Design review of a nanobody against a Tepidibacter DUF1659 protein

Target, a DUF1659 domain-containing protein from Tepidibacter (possibly one domain of it): MAVVKIPKESLIKLTFSLGLDEHGKEILRKKSLSHVKNDATDDNIYYVAKGISGLQQHTLMDVVRQDNSSLSE

Starting nanobody (VHH): QVQLVESGGGLVQPGGRLRLSCAASGFTSSLNLMQWYRQSPGTERELVAAIALNVDWSDYGDSVKGRFTISRDNAKTTVYLEMNSLKPEDTATYYCSAIQESRQYWGRGTQVTVSS

Co-folded model of the target and the binder:
Amino acid sequence: MAVVKIPKESLIKLTFSLGLDEHGKEILRKKSLSHVKNDATDDNIYYVAKGISGLQQHTLMDVVRQDNSSLSE
Amino acid sequence: QVQLVESGGGLVQPGGRLRLSCAASGFTSSLNLMQWYRQSPGTERELVAAIALNVDWSDYGDSVKGRFTISRDNAKTTVYLEMNSLKPEDTATYYCSAIQESRQYWGRGTQVTVSS
């Protein structure tokens, strides 16, 4: 019996810049979004991240998509 | 193709409330983001609230936080803006917007006027 891969919900990890500190270094804030549907496209996820950046007026520095799957028979 | 239809605008007294609706159609799977913007004459559009449709996230601009609530219909692509404790400063044309496949779509707007 063959092993099957069953997709699970994804996790999205975002990194924003809040600007520079008193030493000229980027102040970074990280945020995770859970319960991402497995049929969400990379474009869709990226533009959600851009929307969050615009509403909070923080610069979007990085978007990481972490996909999960279970293996079973 | 996405189509957005706003409703629920009107004239209301200060301290009052309104509920705006935005009915979206033409969406395929993997819906992105729906937003409410507002604009008064002579100003740029201000992003007021946003809700993601395929992740659990929503947020608000500072000027409305605590007074406005964005929500969505569980079974439909309809988004609501509950506006409480309305102030004359909230007077504007309110636009529904949606982002799908890197394109931003706009409704025609609904007028909200807060005046005695």
């Amino acid at each position: 019996m063959a092993v099957v891969k069953i997709p699970k919900e994804s996790l999205i990890k975002l990194t924003f810049s809040l600007g520079l500190d008193e030493h000229g270094k980027e102040i970074l804030r990280k945020k995770s979004l859970s319960h991402v549907k497995n049929d969400a496209t990379d474009d869709n996820i990226y533009y959600v991240a851009k929307g969050i950046s615009g509403l909070q007026q923080h610069t979007l520095m990085d978007v990481v998509r972490q996909d999960n799957s279970s293996l079973s028979e | 193709q996405v189509q957005l239809v706003e409703s629920g605008g009107g004239l209301v007294q200060p301290g009052g409330r309104l509920r705006l609706s935005c009915a979206a159609s033409g969406f395929t799977s993997s819906l992105n983001l729906m937003q409410w913007y507002r604009q008064s004459p002579g100003t740029e559009r201000e992003l007021v609230a946003a809700i993601a449709l395929n992740v659990d996230w929503s947020d608000y601009g500072d000027s409305v936080k605590g007074r406005f609530t964005i929500s969505r219909d569980n079974a439909k692509t309809t988004v609501y803006l509950e506006m409480n404790s309305l102030k004359p400063e909230d007077t504007a044309t309110y636009y529904c917007s949606a982002i799908q496949e890197s394109r931003q779509y706009w409704g025609r707007g609904t007028q909200v006027t807060v005046s005695s």

The site on the target comprised a helical face from D43 to Q56, strand residues K31 and L33, and loop residues between S34 and A40. Residues are numbered sequentially along each chain, not by an antibody scheme. All structures and changes in binding were predicted, and none was measured. Each variant was compared with the template, the best design up to that point.

S102->F changed a CDR3 serine whose contacts were unknown, since the starting nanobody could not be placed reliably on the target. The predicted effect on binding was an increase, and the variant became the template. F102 lay against target Y47 and K50, probably giving the loop a nonpolar foothold on the helix that serine had not provided.

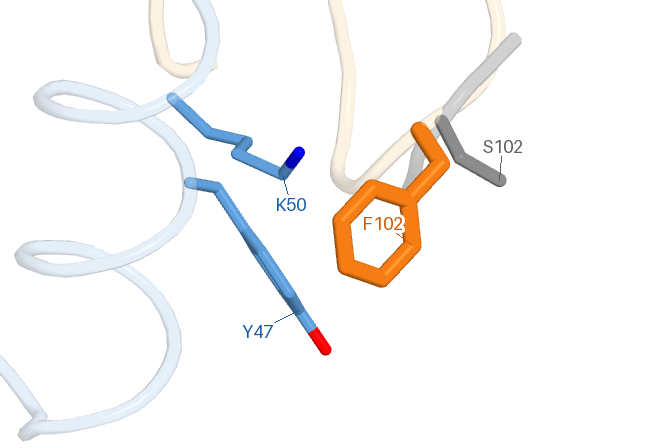
S102->F beside target Y47 and K50, with the old binder laid onto the new pose, the old side chain gray, the new one orange and target residues blue. Throughout, dashed lines are the polar contacts of just the one model drawn; the description keeps to bonds found in a majority of the models.

V55->I + E101->D altered a CDR2 valine touching target L33 and V36 and a CDR3 glutamate resting on target Y47. The pair yielded a looser predicted binder and was dropped. No dependable pose remained, so the contacts could not explain why two conservative mutations hurt.

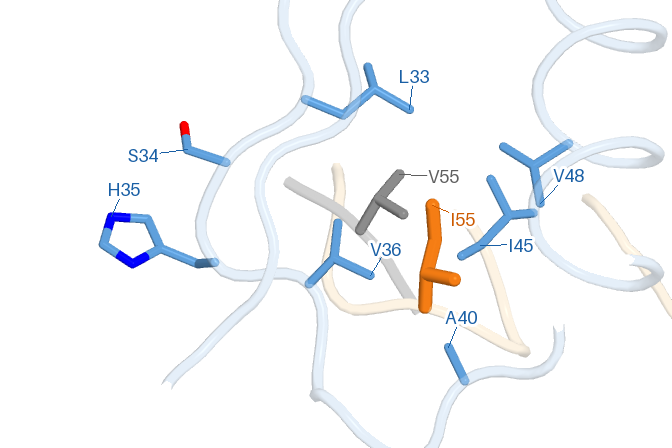
V55->I near target L33, S34, H35 and V36.

A52->L + F102->A enlarged a CDR2 alanine that grazed target V48 and removed the ring lying on target Y47 and K50. This strengthened the modelled interaction, and both mutations were kept. The pose shifted, with L52 reaching target L33 and A102 still on Y47. Binder S30 gained contacts with target K37 and D39, and the backbone of binder L31 hydrogen-bonded to target N44. Binder N32 left target Y47 and V48, and binder V55 left target L33. Moving bulk from CDR3 to CDR2 may have seated the nanobody better, though neither mutation could be credited alone.

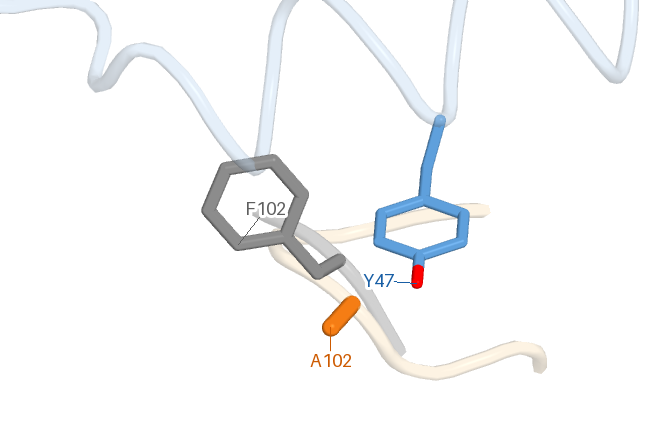
F102->A beside target Y47, with the old binder laid onto the new pose.

S30->K replaced a CDR1 serine that touched target K37 and hydrogen-bonded to target D39. In the prediction this looked like an improvement, and it became the template. K30 formed a salt bridge with D39, lay along K37, D39 and A40, and hydrogen-bonded through its backbone to target N44. The longer reach and complementary charge plausibly helped in this background.

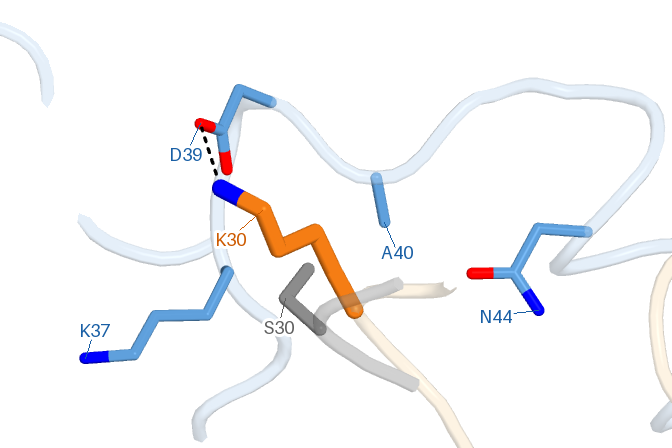
S30->K with target K37, D39, A40 and N44.

V55->I + Q100->S changed the valine, again lying on target L33 and V36, and a CDR3 glutamine with no consistent contact. The variant was expected to leave the nanobody about as able to bind, so the template stayed. I55 kept only V36, and S100 brushed target N44. Binder S29 gained a hydrogen bond to N44, and binder L31 and A50 met target A40 and L55, respectively. Binder K30 lost its salt bridge and its packing on D39 and A40, so gains and losses may have cancelled.

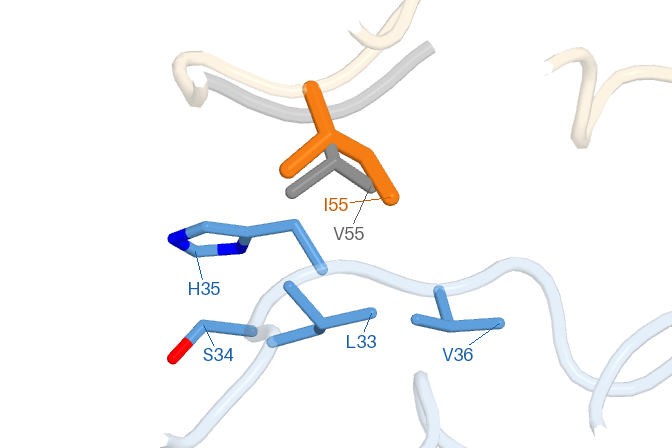
V55->I beside target L33, S34, H35 and V36.

Q100->S + E101->D shortened the same glutamine and a glutamate sitting near the like charge of target D43. Computed binding showed no real change, and the pair was not kept. S100 brushed target N44, the D101 backbone and binder S29 hydrogen-bonded to it, and binder A50 and W57 reached target L55. In what may have been another even trade, binder K30 lost target A40 and its backbone bond to N44.

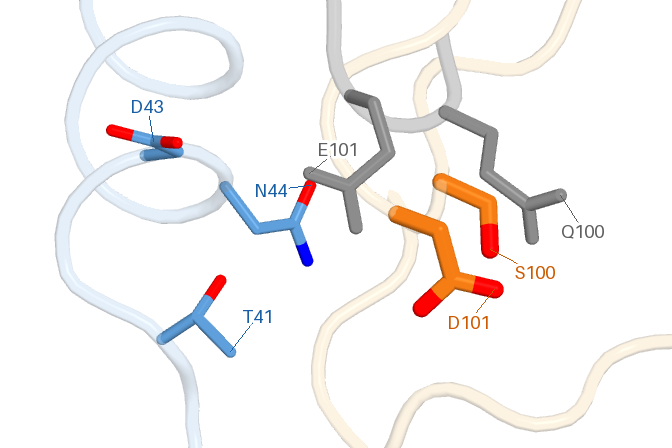
Q100->S + E101->D near target T41, D43 and N44.

L31->F + L33->T replaced two CDR1 leucines. Binder L31 had rested on target I45 and V48, with a backbone hydrogen bond to N44, and binder L33 on target V48, G51 and I52. The result was a much looser predicted binder, which had no reliable pose and was discarded. A bulky ring and a short polar side chain could each have disturbed the fit to this nonpolar helical face.

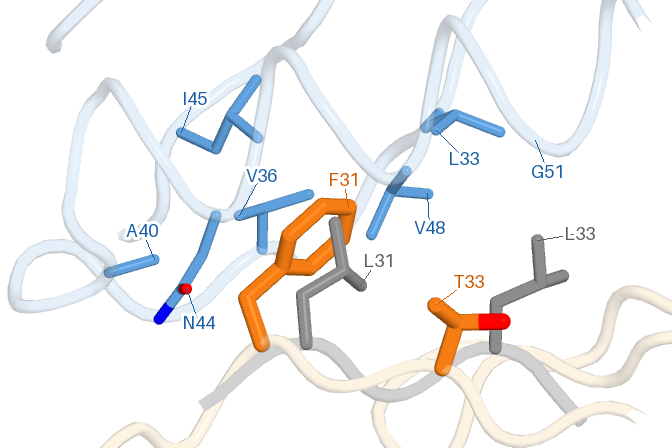
L31->F + L33->T among target residues including N44, I45, V48 and G51.

L52->N + I99->L changed the leucine on target L33 and a CDR3 isoleucine lightly touching target Y47 and G51. The modelled interaction weakened sharply, no pose could be trusted, and the template stood. A polar amide would suit a hydrophobic patch poorly, but the altered branching at 99 may also have mattered.

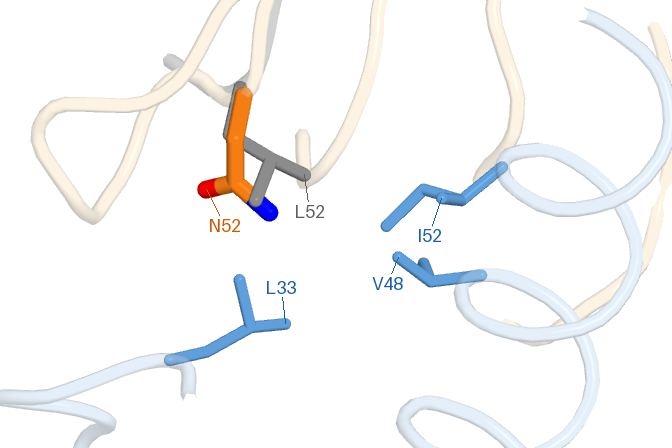
L52->N near target L33, V48 and I52, with the variant laid onto the earlier design's pose.

L52->Y changed only that leucine against target L33. It looked like a large step backward in the prediction and was rejected. With no settled pose to inspect, the likeliest inference was that tyrosine was too bulky for the space.

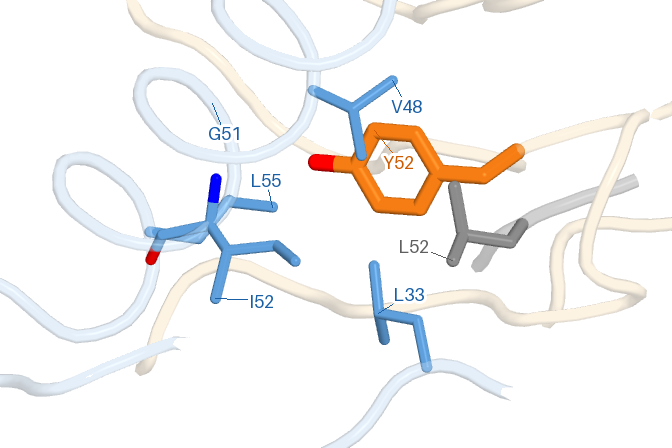
L52->Y with target L33, V48, G51, I52 and L55.

S29->T + L31->I + L33->V altered a CDR1 serine that grazed target N44 and the two leucines covering target I45, V48, G51 and I52. The variant was computed to be far less able to bind and was dropped. It had no credible pose. All three new side chains branch at the beta carbon, which may have strained the loop or spoiled its packing despite the similar chemistry.

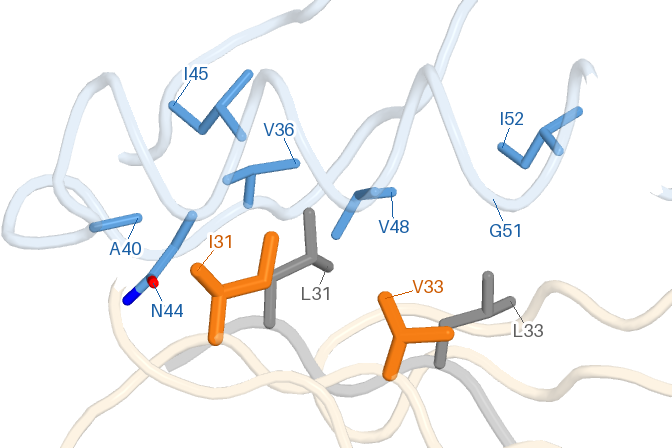
L31->I + L33->V among target residues including I45, V48, G51 and I52.

K30->S + N54->E + Q100->S removed the lysine that bridged to target D39 and touched K37, A40 and N44, a CDR2 asparagine grazing target H35, and the glutamine without a steady partner. Predicted binding increased, and all three went into the template. S30 touched K37 and hydrogen-bonded to D39 and the A40 backbone. E54 made no lasting contact, and S100 brushed N44. Binder S29 bonded to N44, while binder A50 and W57 packed against target L55. The S29 and A50 contacts had appeared in every variant carrying S100, hinting that it let the nanobody settle differently, perhaps in a way that suited serine at 30. No single mutation was isolated as the cause.

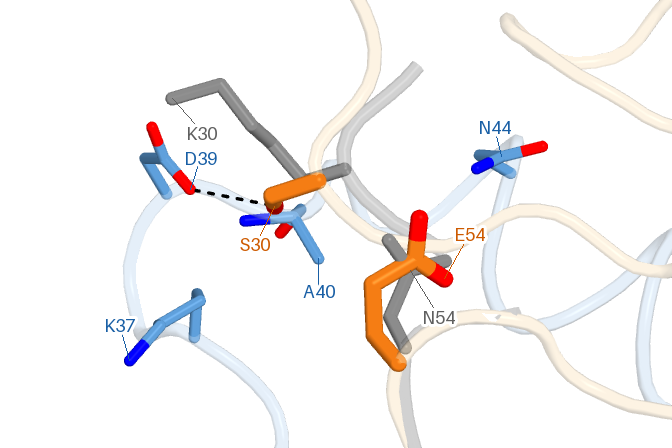
K30->S + N54->E, with target K37, D39, A40 and N44 drawn.

L33->A + A102->P truncated the binder leucine on target V48, G51 and I52 and replaced an alanine that touched target D43 and Y47 and made a backbone hydrogen bond to N44. The pair gave a far looser predicted binder and was set aside. No reliable pose was found. Alanine probably left a gap over the helix, while proline constrains the backbone and has no amide hydrogen to donate.

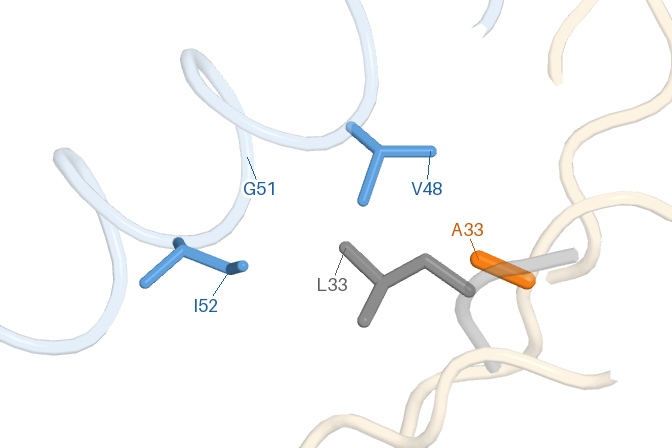
L33->A beside target V48, G51 and I52.

W57->M + A102->W changed a CDR2 tryptophan spanning target L33, I52 and L55, along with the same CDR3 alanine. This greatly weakened the modelled interaction, and the template was retained. M57 kept L33 and I52 but missed L55. W102 still touched D43 and Y47 but lacked the backbone bond to N44. Either loss could have contributed, and the earlier gain with F102 argued against assuming that any ring at 102 was harmful.

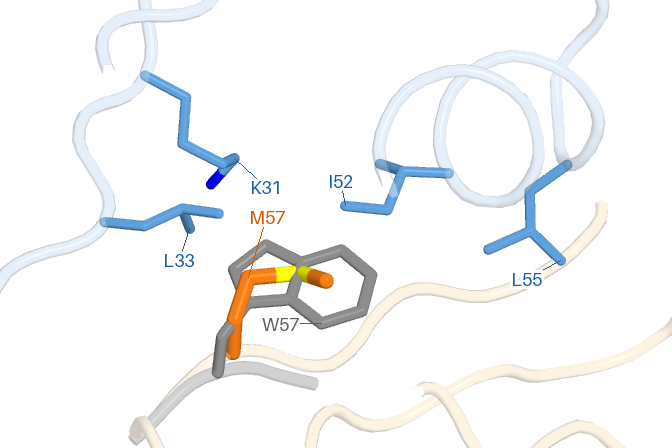
W57->M with target K31, L33, I52 and L55.

V55->I was made alone, at a valine that now only skimmed target L33 through V36. The prediction looked like a wash, and valine stayed. I55 packed on target H35 and V36, suggesting that extra contact at this edge counted for little.

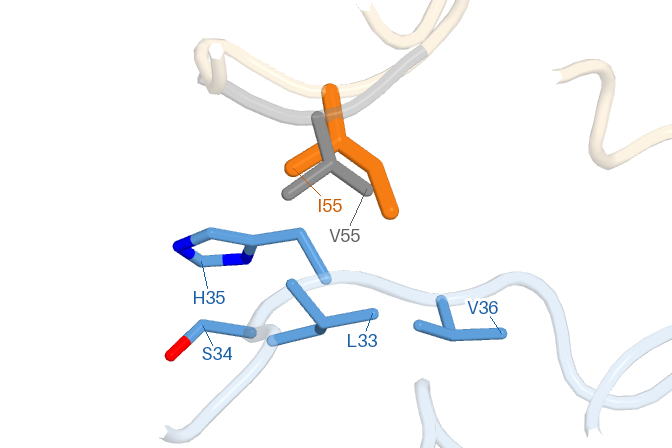
V55->I next to target L33, S34, H35 and V36.

L33->V + D59->H + I99->K changed three contacting residues. Binder L33 had covered target V48, G51 and I52, D59 in CDR2 had formed a salt bridge with target K31 and touched L55, and I99 had lain on target Y47 and V48. The variant was expected to be much less able to bind and was rejected. The pose moved, putting V33 on target N44 and V48, H59 on target L33 and I52, and K99 on Y47 alone. Binder S29 and S30 lost their contacts with target N44, K37 and D39. Reduced nonpolar packing and the missing salt bridge probably both contributed.

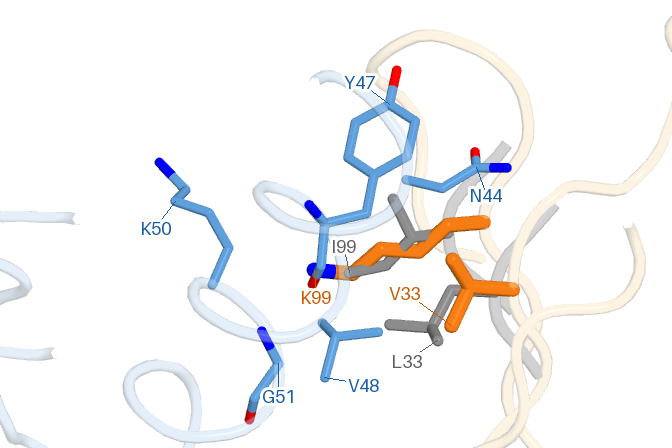
L33->V + I99->K near target N44, Y47, V48, K50 and G51, with the old binder laid onto the new pose.

L52->Y was applied to the current template, where leucine still rested on target L33. Computed binding fell steeply, and leucine was kept. Y52 touched target L33, V48 and I52, but binder W57 lost target L55. The ring seemed to gain its contacts by crowding a neighbor, consistent with the earlier tyrosine result.

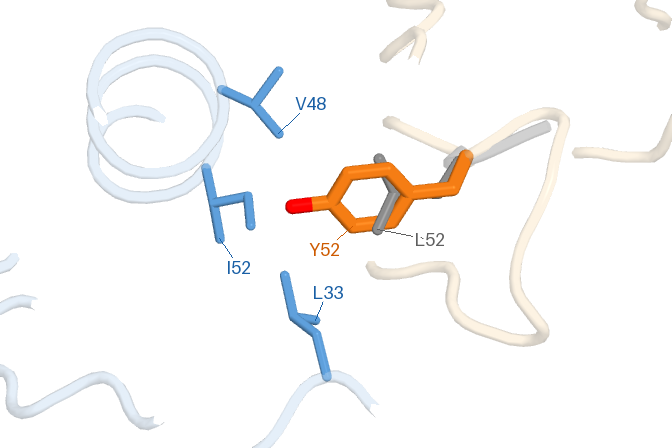
L52->Y against target L33, V48 and I52.

E101->T replaced a glutamate whose contact was a backbone hydrogen bond to target N44. It yielded a predicted binder equivalent to the template and was not adopted. T101 kept the bond, which probably depended little on the side chain.

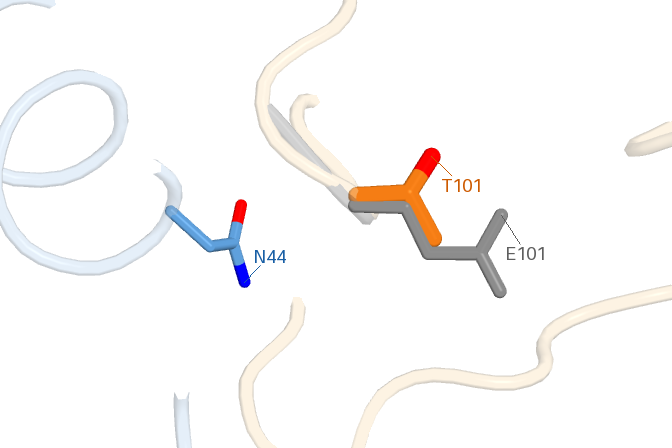
E101->T beside target N44.

V55->L lengthened the valine skimming target L33 through V36. It left the modelled interaction essentially alone, and the template stayed. L55 of the binder packed on target H35, again suggesting a tolerant position at the rim.

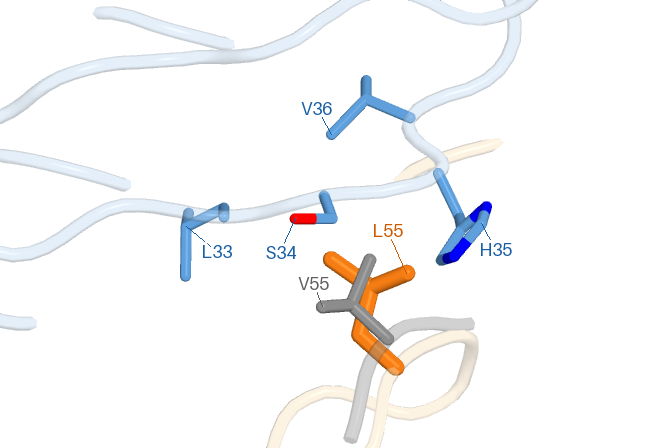
V55->L near target L33, S34, H35 and V36.

The best design overall came from K30->S + N54->E + Q100->S, which restored the original S30. It differed from the start by A52->L + N54->E + Q100->S + S102->A, had a confidently modelled interface, and was predicted to bind far better.

Final nanobody: QVQLVESGGGLVQPGGRLRLSCAASGFTSSLNLMQWYRQSPGTERELVAAILLEVDWSDYGDSVKGRFTISRDNAKTTVYLEMNSLKPEDTATYYCSAISEARQYWGRGTQVTVSS

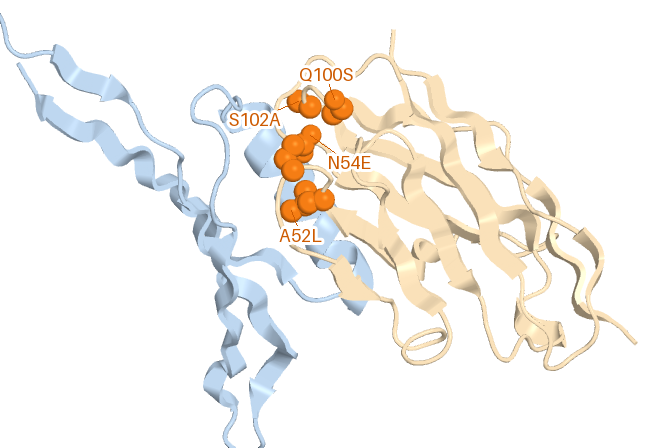
The final complex, with the target pale blue, the binder pale orange and the side chains that differ from the start as orange spheres.

For this target, the predictions favored well-fitted nonpolar side chains over the helix and neighboring strand. Binder L31 and L33 covered target I45, V48, G51 and I52, and I99 lay on target Y47 and V48. Binder L52 met target L33, W57 spanned target L33, I52 and L55, and A50 and framework L47 added packing on target L55.

Around that core, the predictions favored small residues and precise polar contacts. Target N44 hydrogen-bonded to binder S29 and the backbones of L31, E101 and A102. Binder S30 bonded to target D39 and A40, acidic D59 paired with target K31, and the backbone of framework Y60 bonded to target Q56. Binder position 55 accepted isoleucine or leucine in the final template, and 101 accepted threonine, all without predicted gain.

The clearest thing to avoid was tyrosine at binder position 52, which was strongly disfavored on its own in two templates. The predictions also went against replacing the leucines at 31 and 33, asparagine at 52, methionine at 57, histidine at 59, leucine or lysine at 99, and proline or tryptophan at 102. Those mutations came only in combinations, so their individual costs remained uncertain.